# Nanobody variants against a cyanobacterial phage tail assembly protein

The target is a phage tail assembly protein from Cyanobacteriota: MMENQSPITFSFSLPVGLLDSQDKRHRDGEMRLATGKDELYQTDPRSLENPAYGTLILLSRVIVQLGELSPVTPEDLEALFLTDWQYLQEVYNAINPPESTISTTGEL

Our starting nanobody, numbered straight along its chain, is: EVKLVESGGGLVQPGGSLRLSCAASGGFAGLYTDGWYRQTPGKQRDLVADITGDGSANYGDSVKGRFTISRDNTKNTVYLQMNSLKPEDTAVYYCARAPSNVRDSSGNPVPYWGQGTQVTVSS

In silico complex, binder last:
């Protein structure tokens, strides 16, 4: 019997929380590792003209769930408080480090 | 990208005190859990203390009552006040900064690391 493999995900909790149209606040979510395909949407001409738009698309692709929202859409994320928007970018960067991330404990 | 620079390590006699500082560049302090870890040769890094974005502090059992973690958000700097130092506290101390409440599948935070500062407590 072959086992199914789950995608690599990281749990997170928004500092403020996303307020939906029903006044529910969503804080706890899961983000998966990004792939090269996810980065292609950031190079779309619309994203180059407005980087925030590309960022919303990217985040909507990699956020597997946020509270009761699954799937998460770019339209959902338009309601993010700026603190939460900045937080999600820091989460993305932390789990998807640059190519040559080097330990600072005496490596290289 | 977050960069961390530790300072304040050195040689101290048993019973003495040291204050470690970790200056962070980048990021907003309230979005992070910051901490101090220590490592002796042949062992894994152990949590010494951390402080959450909202200011709540946690301590390892061996340092409770002797060490105090604090953070100055305006200077983006994390401190570890170490009192009543013992030879067992001899280690390399690392500053770590991780997005608050982010866990991998094993339940571990995802931190950026500093380069470390040596603390030596002479017997």
């Amino acid at each position: 019997m072959m086992e199914n493999q789950s995608p690599i995900t990281f749990s997170f909790s928004l500092p403020v929380g996303l307020l939906d149209s029903q006044d529910k606040r969503h804080r706890d979510g899961e983000m998966r590792l990004a792939t090269g395909k996810d980065e292609l949407y950031q190079t779309d001409p619309r994203s180059l003209e407005n980087p925030a738009y590309g960022t919303l698309i990217l985040l909507s692709r990699v956020i597997v769930q946020l509270g009761e929202l699954s799937p998460v859409t770019p339209e959902d994320l338009e309601a993010l408080f700026l603190t939460d928007w900045q937080y999600l970018q820091e989460v993305y960067n932390a789990i998807n480090p640059p190519e040559s991330t080097i330990s600072t404990t005496g490596e290289l | 990208e977050v960069k961390l620079v530790e300072s304040g390590g050195g040689l101290v006699q048993p019973g003495g005190s040291l204050r470690l500082s970790c200056a962070a560049s980048g990021g907003f302090a309230g979005l992070y859990t910051d901490g101090w870890y220590r490592q002796t040769p042949g062992k894994q890094r152990d949590l010494v203390a951390d402080i959450t974005g909202d200011g709540s502090a946690n301590y390892g059992d061996s340092v409770k009552g002797r060490f105090t973690i604090s953070r100055d958000n305006t200077k983006n700097t994390v401190y570890l006040q170490m009192n009543s130092l013992k030879p067992e506290d001899t280690a390399v101390y690392y500053c770590a900064r991780a997005p608050s409440n982010v866990r991998d599948s094993s339940g571990n935070p995802v931190p950026y690391w500093g380069q470390g500062t040596q603390v030596t407590v002479s017997s």

None of these binders has been made or tested, so every structure and binding effect is a prediction.

## CDR3 and CDR1 against the target helix

We begin with V102→P in CDR3, where the valine rests against target V91. This variant scores far below the starting design, our first reference, and has no reliable placement on the target. Proline removes a backbone NH and restricts the chain, which may distort the loop.

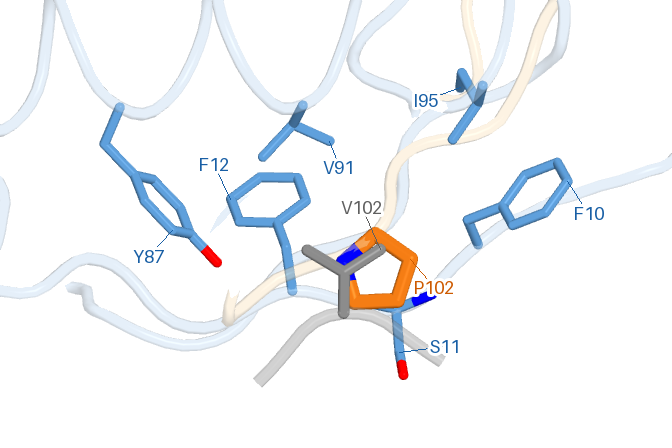
V102→P is overlaid on the reference pose, with the old side chain gray, the new one orange, and target residues including F12, Y87 and V91 blue. The close-ups each come from a single predicted structure, whose polar contacts are dashed; the text goes by what most predictions agree on, which may be fewer bonds.

Next we pair F28→N in CDR1 with V102→N, replacing side chains that touch target Q86 and V91, respectively. The pair is computed to be strongly unfavorable, and its pose is uncertain. An amide may be a poor partner for target V91, though we cannot separate the two mutations.

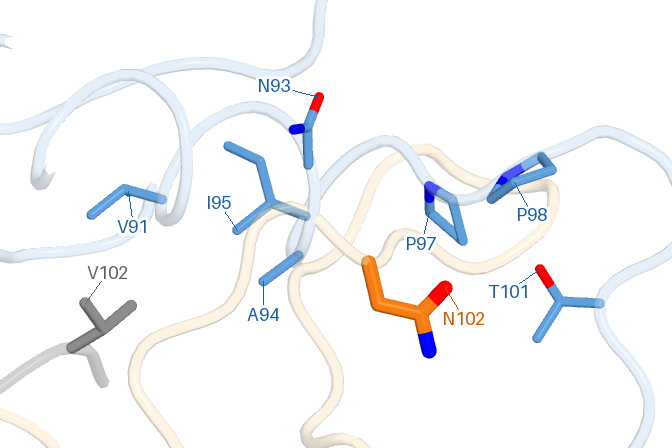
V102→N is overlaid on the reference pose, with target V91, A94 and I95.

Y32→A removes a CDR1 ring that lies against target E90 and hydrogen-bonds to it. The variant ranks lower than the reference. We have no dependable pose, but alanine's methyl group presumably replaces neither interaction.

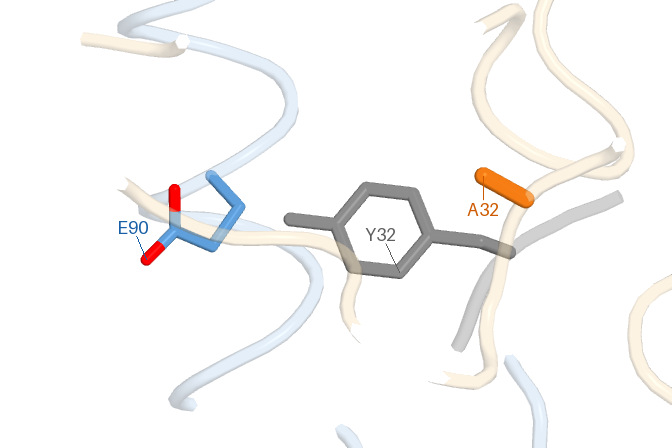
Y32→A is shown beside target E90.

Now V102→P returns with Y112→R, changing the contacts with target V91 and A94. Together they are predicted to destabilize the complex greatly, and no clear pose emerges. The proline alone is already costly, so we learn little about the arginine.

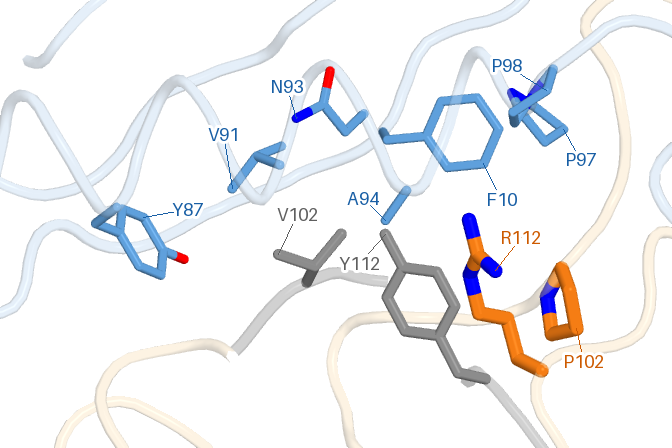
V102→P and Y112→R are overlaid on the reference pose, with target Y87, V91 and A94.

What about S100→G with N101→S? Binder S100 makes a backbone hydrogen bond to target Y87, while N101 leans on target S13. This variant ranks far lower and cannot be placed with confidence. Glycine may loosen the loop, although either mutation could contribute.

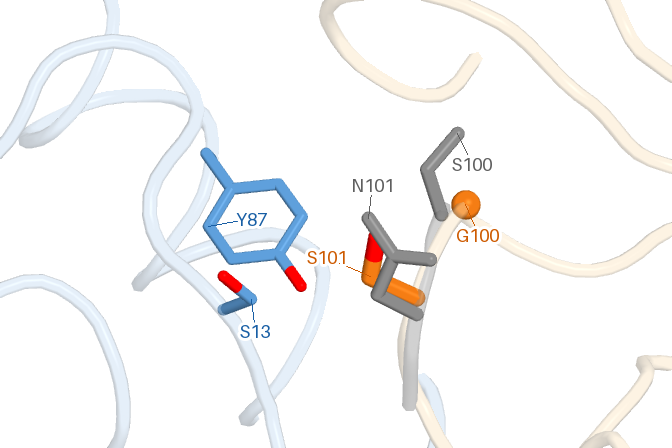
S100→G and N101→S appear with target S13 and Y87.

L31→I and D104→I alter both loops, where the leucine meets target Q86 and Y87 and the aspartate meets target F10. The result scores far below the reference. Its pose is unresolved, so contacts cannot tell us which isoleucine fits poorly.

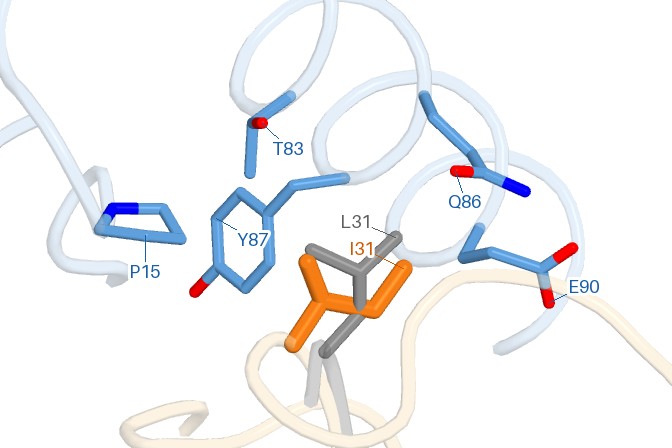
L31→I is shown among target T83, Q86 and Y87.

## Where the target strand meets the helix

V110→Y enlarges a CDR3 side chain nestled against target F10 and A94. It is computed to be unfavorable. Yet the tyrosine keeps both neighbors and reaches target I95, while binder V102 picks up target F10. Added contact does not explain the result, and perhaps the ring is awkward to accommodate.

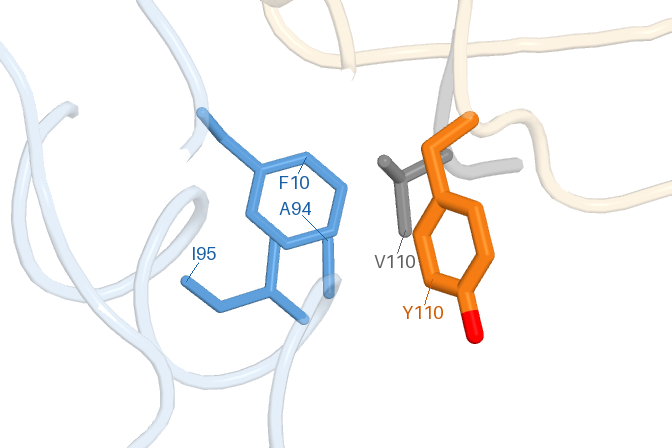
V110→Y appears with target F10, A94 and I95.

Take N101→G with R103→T. The asparagine touches target S13, and the arginine pairs backbone to backbone with target S11. The variant ranks about level with the reference, which we keep. Binder G101 only grazes target S11, F12, S13 and Y87, while T103 preserves the backbone bond, which apparently needs no arginine. Elsewhere, binder V102 gains target F12 and V110 loses target A94, changes that may offset each other.

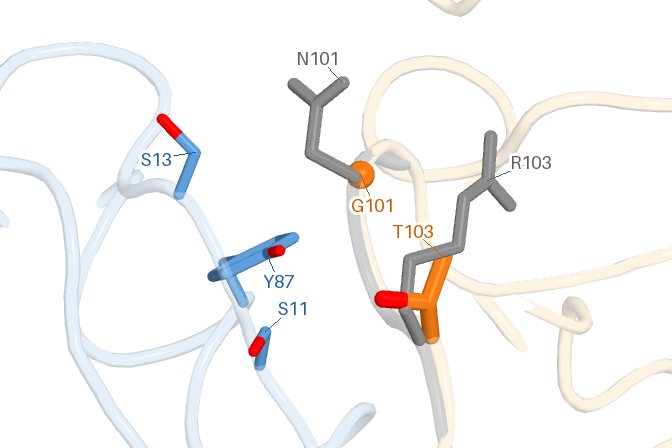
N101→G and R103→T are shown with target S11, S13 and Y87.

Here is S100→G alone, at the residue whose backbone bonds to target Y87. It is predicted to destabilize the complex severely, leaving no trustworthy pose. Glycine could make the same bond, so the likely problem is added flexibility.

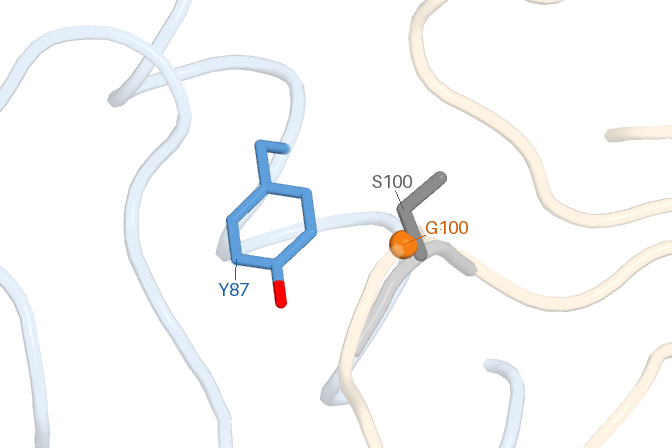
S100→G is shown beside target Y87.

We now combine N101→G, at the contact with target S13, and V110→P, at the contact with target F10 and A94. The pair ranks far lower, with no settled placement. Since G101 is tolerated alongside T103, suspicion falls on the proline's backbone constraint, though it is not tested alone.

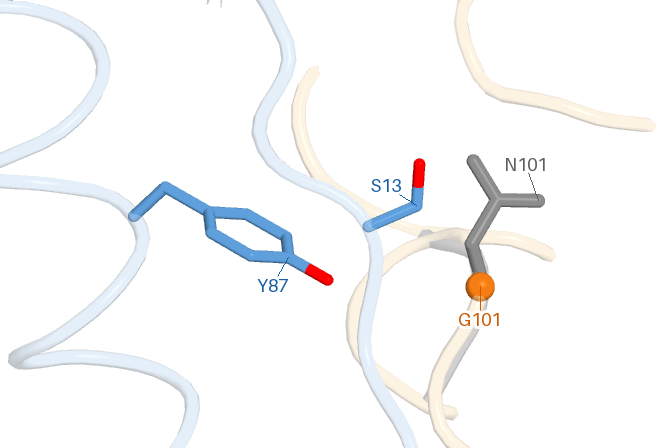
N101→G appears with target S13 and Y87.

S100→T and Y112→L change the residue bonded to target Y87 and the ring lying on target A94. The variant scores about the same as the reference and is not carried forward. Binder T100 keeps the backbone bond, L112 makes no lasting contact, and V102 gains target F12. The ring at binder position 112 seems dispensable in this setting, or its loss is compensated.

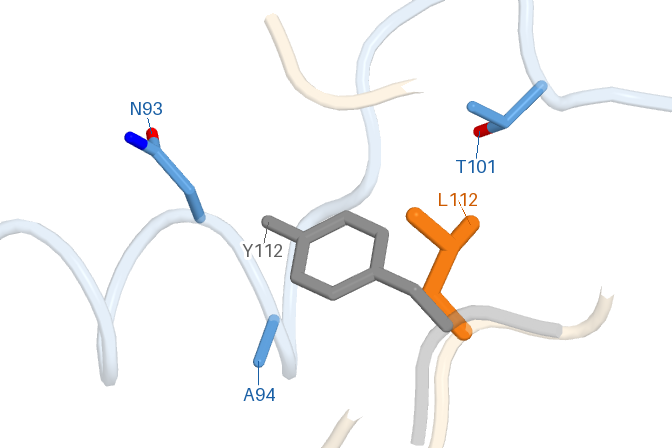
Y112→L is shown with target N93, A94 and T101.

With N101→V, we change only the side chain resting on target S13. This is computed to be highly unfavorable, and the pose is uncertain. Asparagine and glycine both adopt backbone angles that beta-branched valine resists, so the loop may need such a turn here.

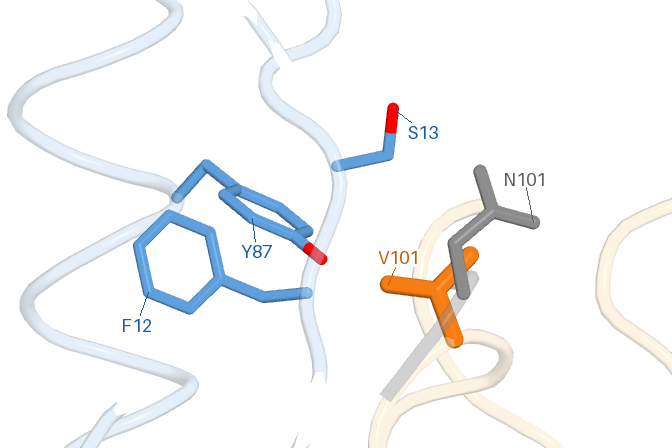
N101→V appears with target F12, S13 and Y87.

## Around target Y87 and the neighboring strand

Next come S100→Y and V102→S, at the backbone bond to target Y87 and the nonpolar contact with target V91. The variant scores far below the reference and lacks a reliable pose. Tyrosine might crowd the loop, or serine might offer target V91 too little surface.

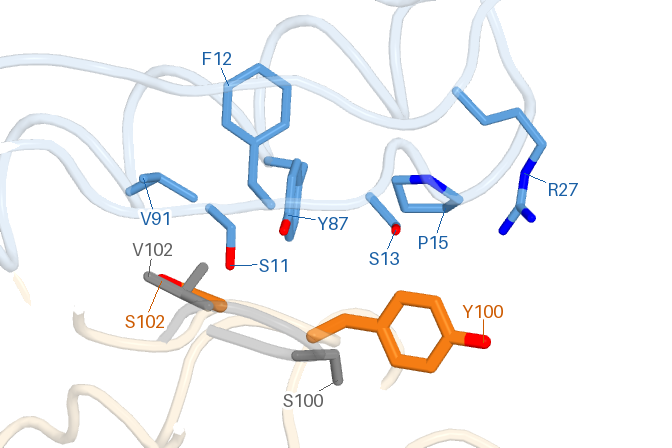
S100→Y and V102→S are shown with target F12, S13, Y87 and V91.

L31→H replaces the leucine against target Q86 and Y87, and V110→Y replaces the valine against target F10 and A94. This combination ranks far lower, with no convincing placement. The drop exceeds that of V110→Y alone, suggesting that polar histidine substitutes poorly for leucine.

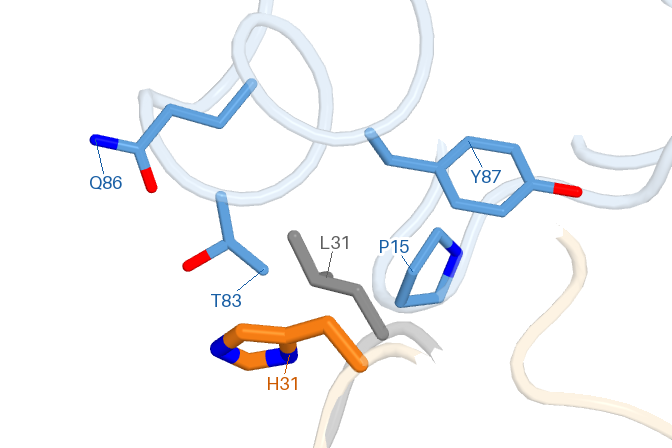
L31→H is overlaid on the reference pose, with target P15, T83, Q86 and Y87.

Consider S100→D with R103→T, at residues whose backbones bond to target Y87 and S11. The pair is predicted to stabilize the complex and becomes our reference. Both bonds persist, and binder N101 adds a backbone-to-backbone hydrogen bond with target S13. The loop may now align better with the target strand, but we cannot credit either mutation alone.

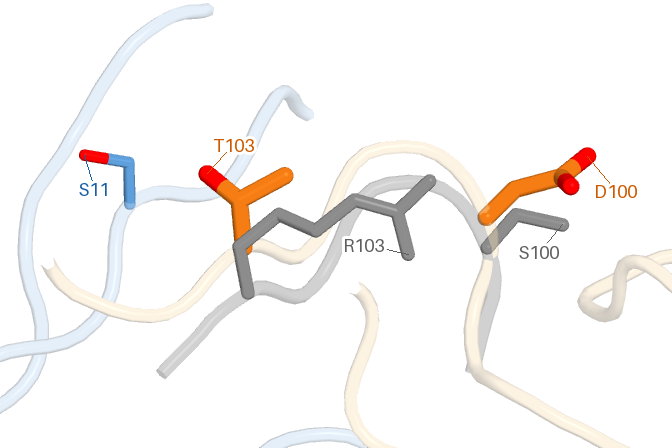
S100→D and R103→T appear with target S11.

On that background we make V102→T and T103→Y. The valine now touches target F12 and V91, and the threonine pairs with the backbone of target S11. This variant scores above the reference and replaces it. Binder T102 stays against target V91 and hydrogen-bonds to target Y87, while Y103 keeps the strand pairing. Threonine plausibly helps by adding a hydroxyl to a valine-like shape, though the tyrosine may contribute too.

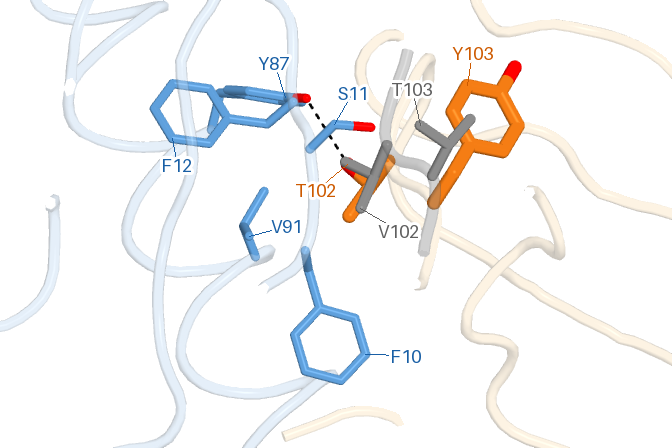
V102→T and T103→Y are shown with target S11, F12, Y87 and V91.

N101→H and T102→Y change the residue paired with target S13 and the one bridging target Y87 and V91. They are computed to be very unfavorable. No dependable pose remains, and one or both rings may be too bulky for this stretch.

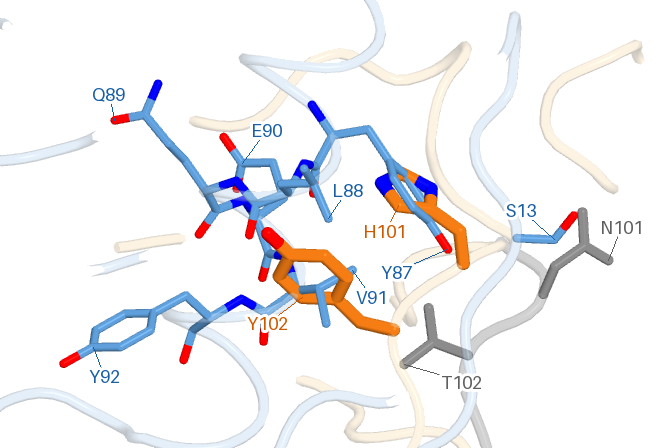
N101→H and T102→Y are overlaid on the reference pose, with target S13, Y87 and V91.

## The flanks at target F10 and Q86

Now we try Y103→V with V110→L. In this reference, Y103 pairs with target S11, and V110 touches target F10, A94 and I95. The variant ranks lower. Binder V103 retains its backbone bond, but L110 loses target A94, and N101 loses its backbone bond to target S13. Either mutation could be nudging the loop out of alignment.

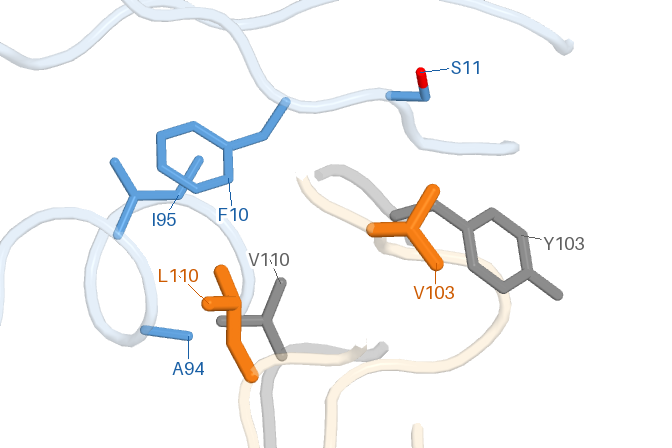
Y103→V and V110→L appear with target F10, S11, A94 and I95.

Back in CDR1, F28→N replaces a ring that has no consistent target contact in the current reference. The mutation is computed to be favorable, and we keep it. Binder N28 only brushes target Q86, so contacts explain little. A polar side chain may simply suit an exposed position better.

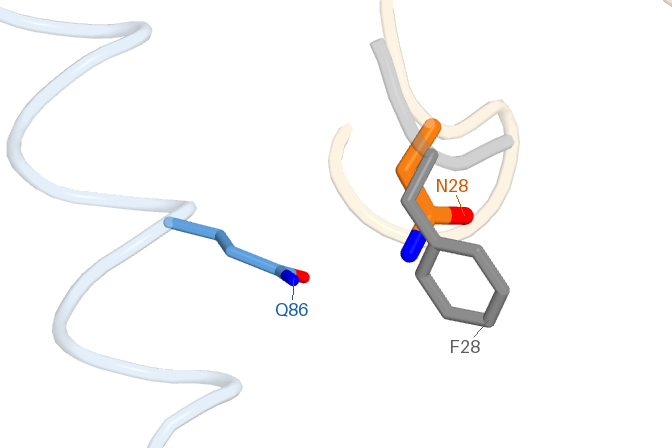
F28→N is shown beside target Q86.

## The interface as a whole

The best design carries F28→N, S100→D, V102→T and R103→Y. It ranks far higher than the start, and its interface is predicted with confidence.

Its sequence is: EVKLVESGGGLVQPGGSLRLSCAASGGNAGLYTDGWYRQTPGKQRDLVADITGDGSANYGDSVKGRFTISRDNTKNTVYLQMNSLKPEDTAVYYCARAPDNTYDSSGNPVPYWGQGTQVTVSS

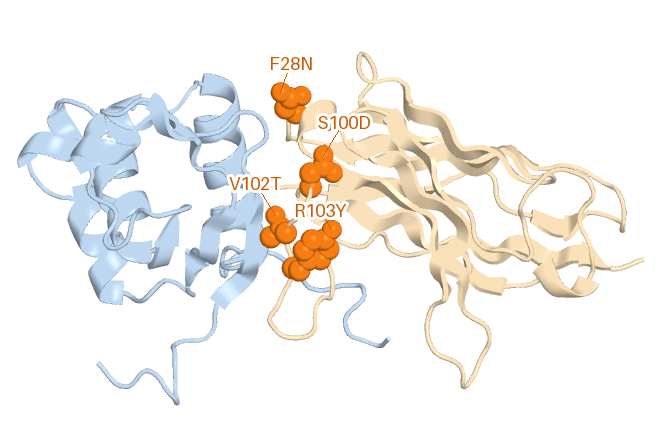
The whole complex shows the target in pale blue and the binder in pale orange, with side chains that differ from the start as orange spheres.

So what does this target want? The predictions favor a CDR3 that pairs with the target strand while leaning on the helix. Binder N101 and Y103 bond backbone to backbone with target S13 and S11, and the backbone of D100 bonds to target Y87. Position 103 keeps its bond with several side chains, and position 100 accepts serine, threonine or aspartate. At 102, the preference is for a small beta-branched residue against target V91, with threonine also bonding to target Y87.

Around that core, the favored design keeps binder L31 against target Q86 and Y87, and Y32 hydrogen-bonded to target E90. Binder P99 covers target V91 and A94, D104 meets target F10, and a compact V110 spans target F10 and A94. Binder Y112 touches target A94 and bonds to its backbone, though it appears more replaceable, and peripheral position 28 does better with asparagine than phenylalanine.

As single mutations, the predictions disfavor alanine at binder position 32, glycine at 100, valine at 101, proline at 102 and tyrosine at 110. Paired mutations also caution, less directly, against rings at 100 through 102 and against replacing L31. Above all, the predictions favor side chains that appear to hold the loop's backbone in line with the target strand.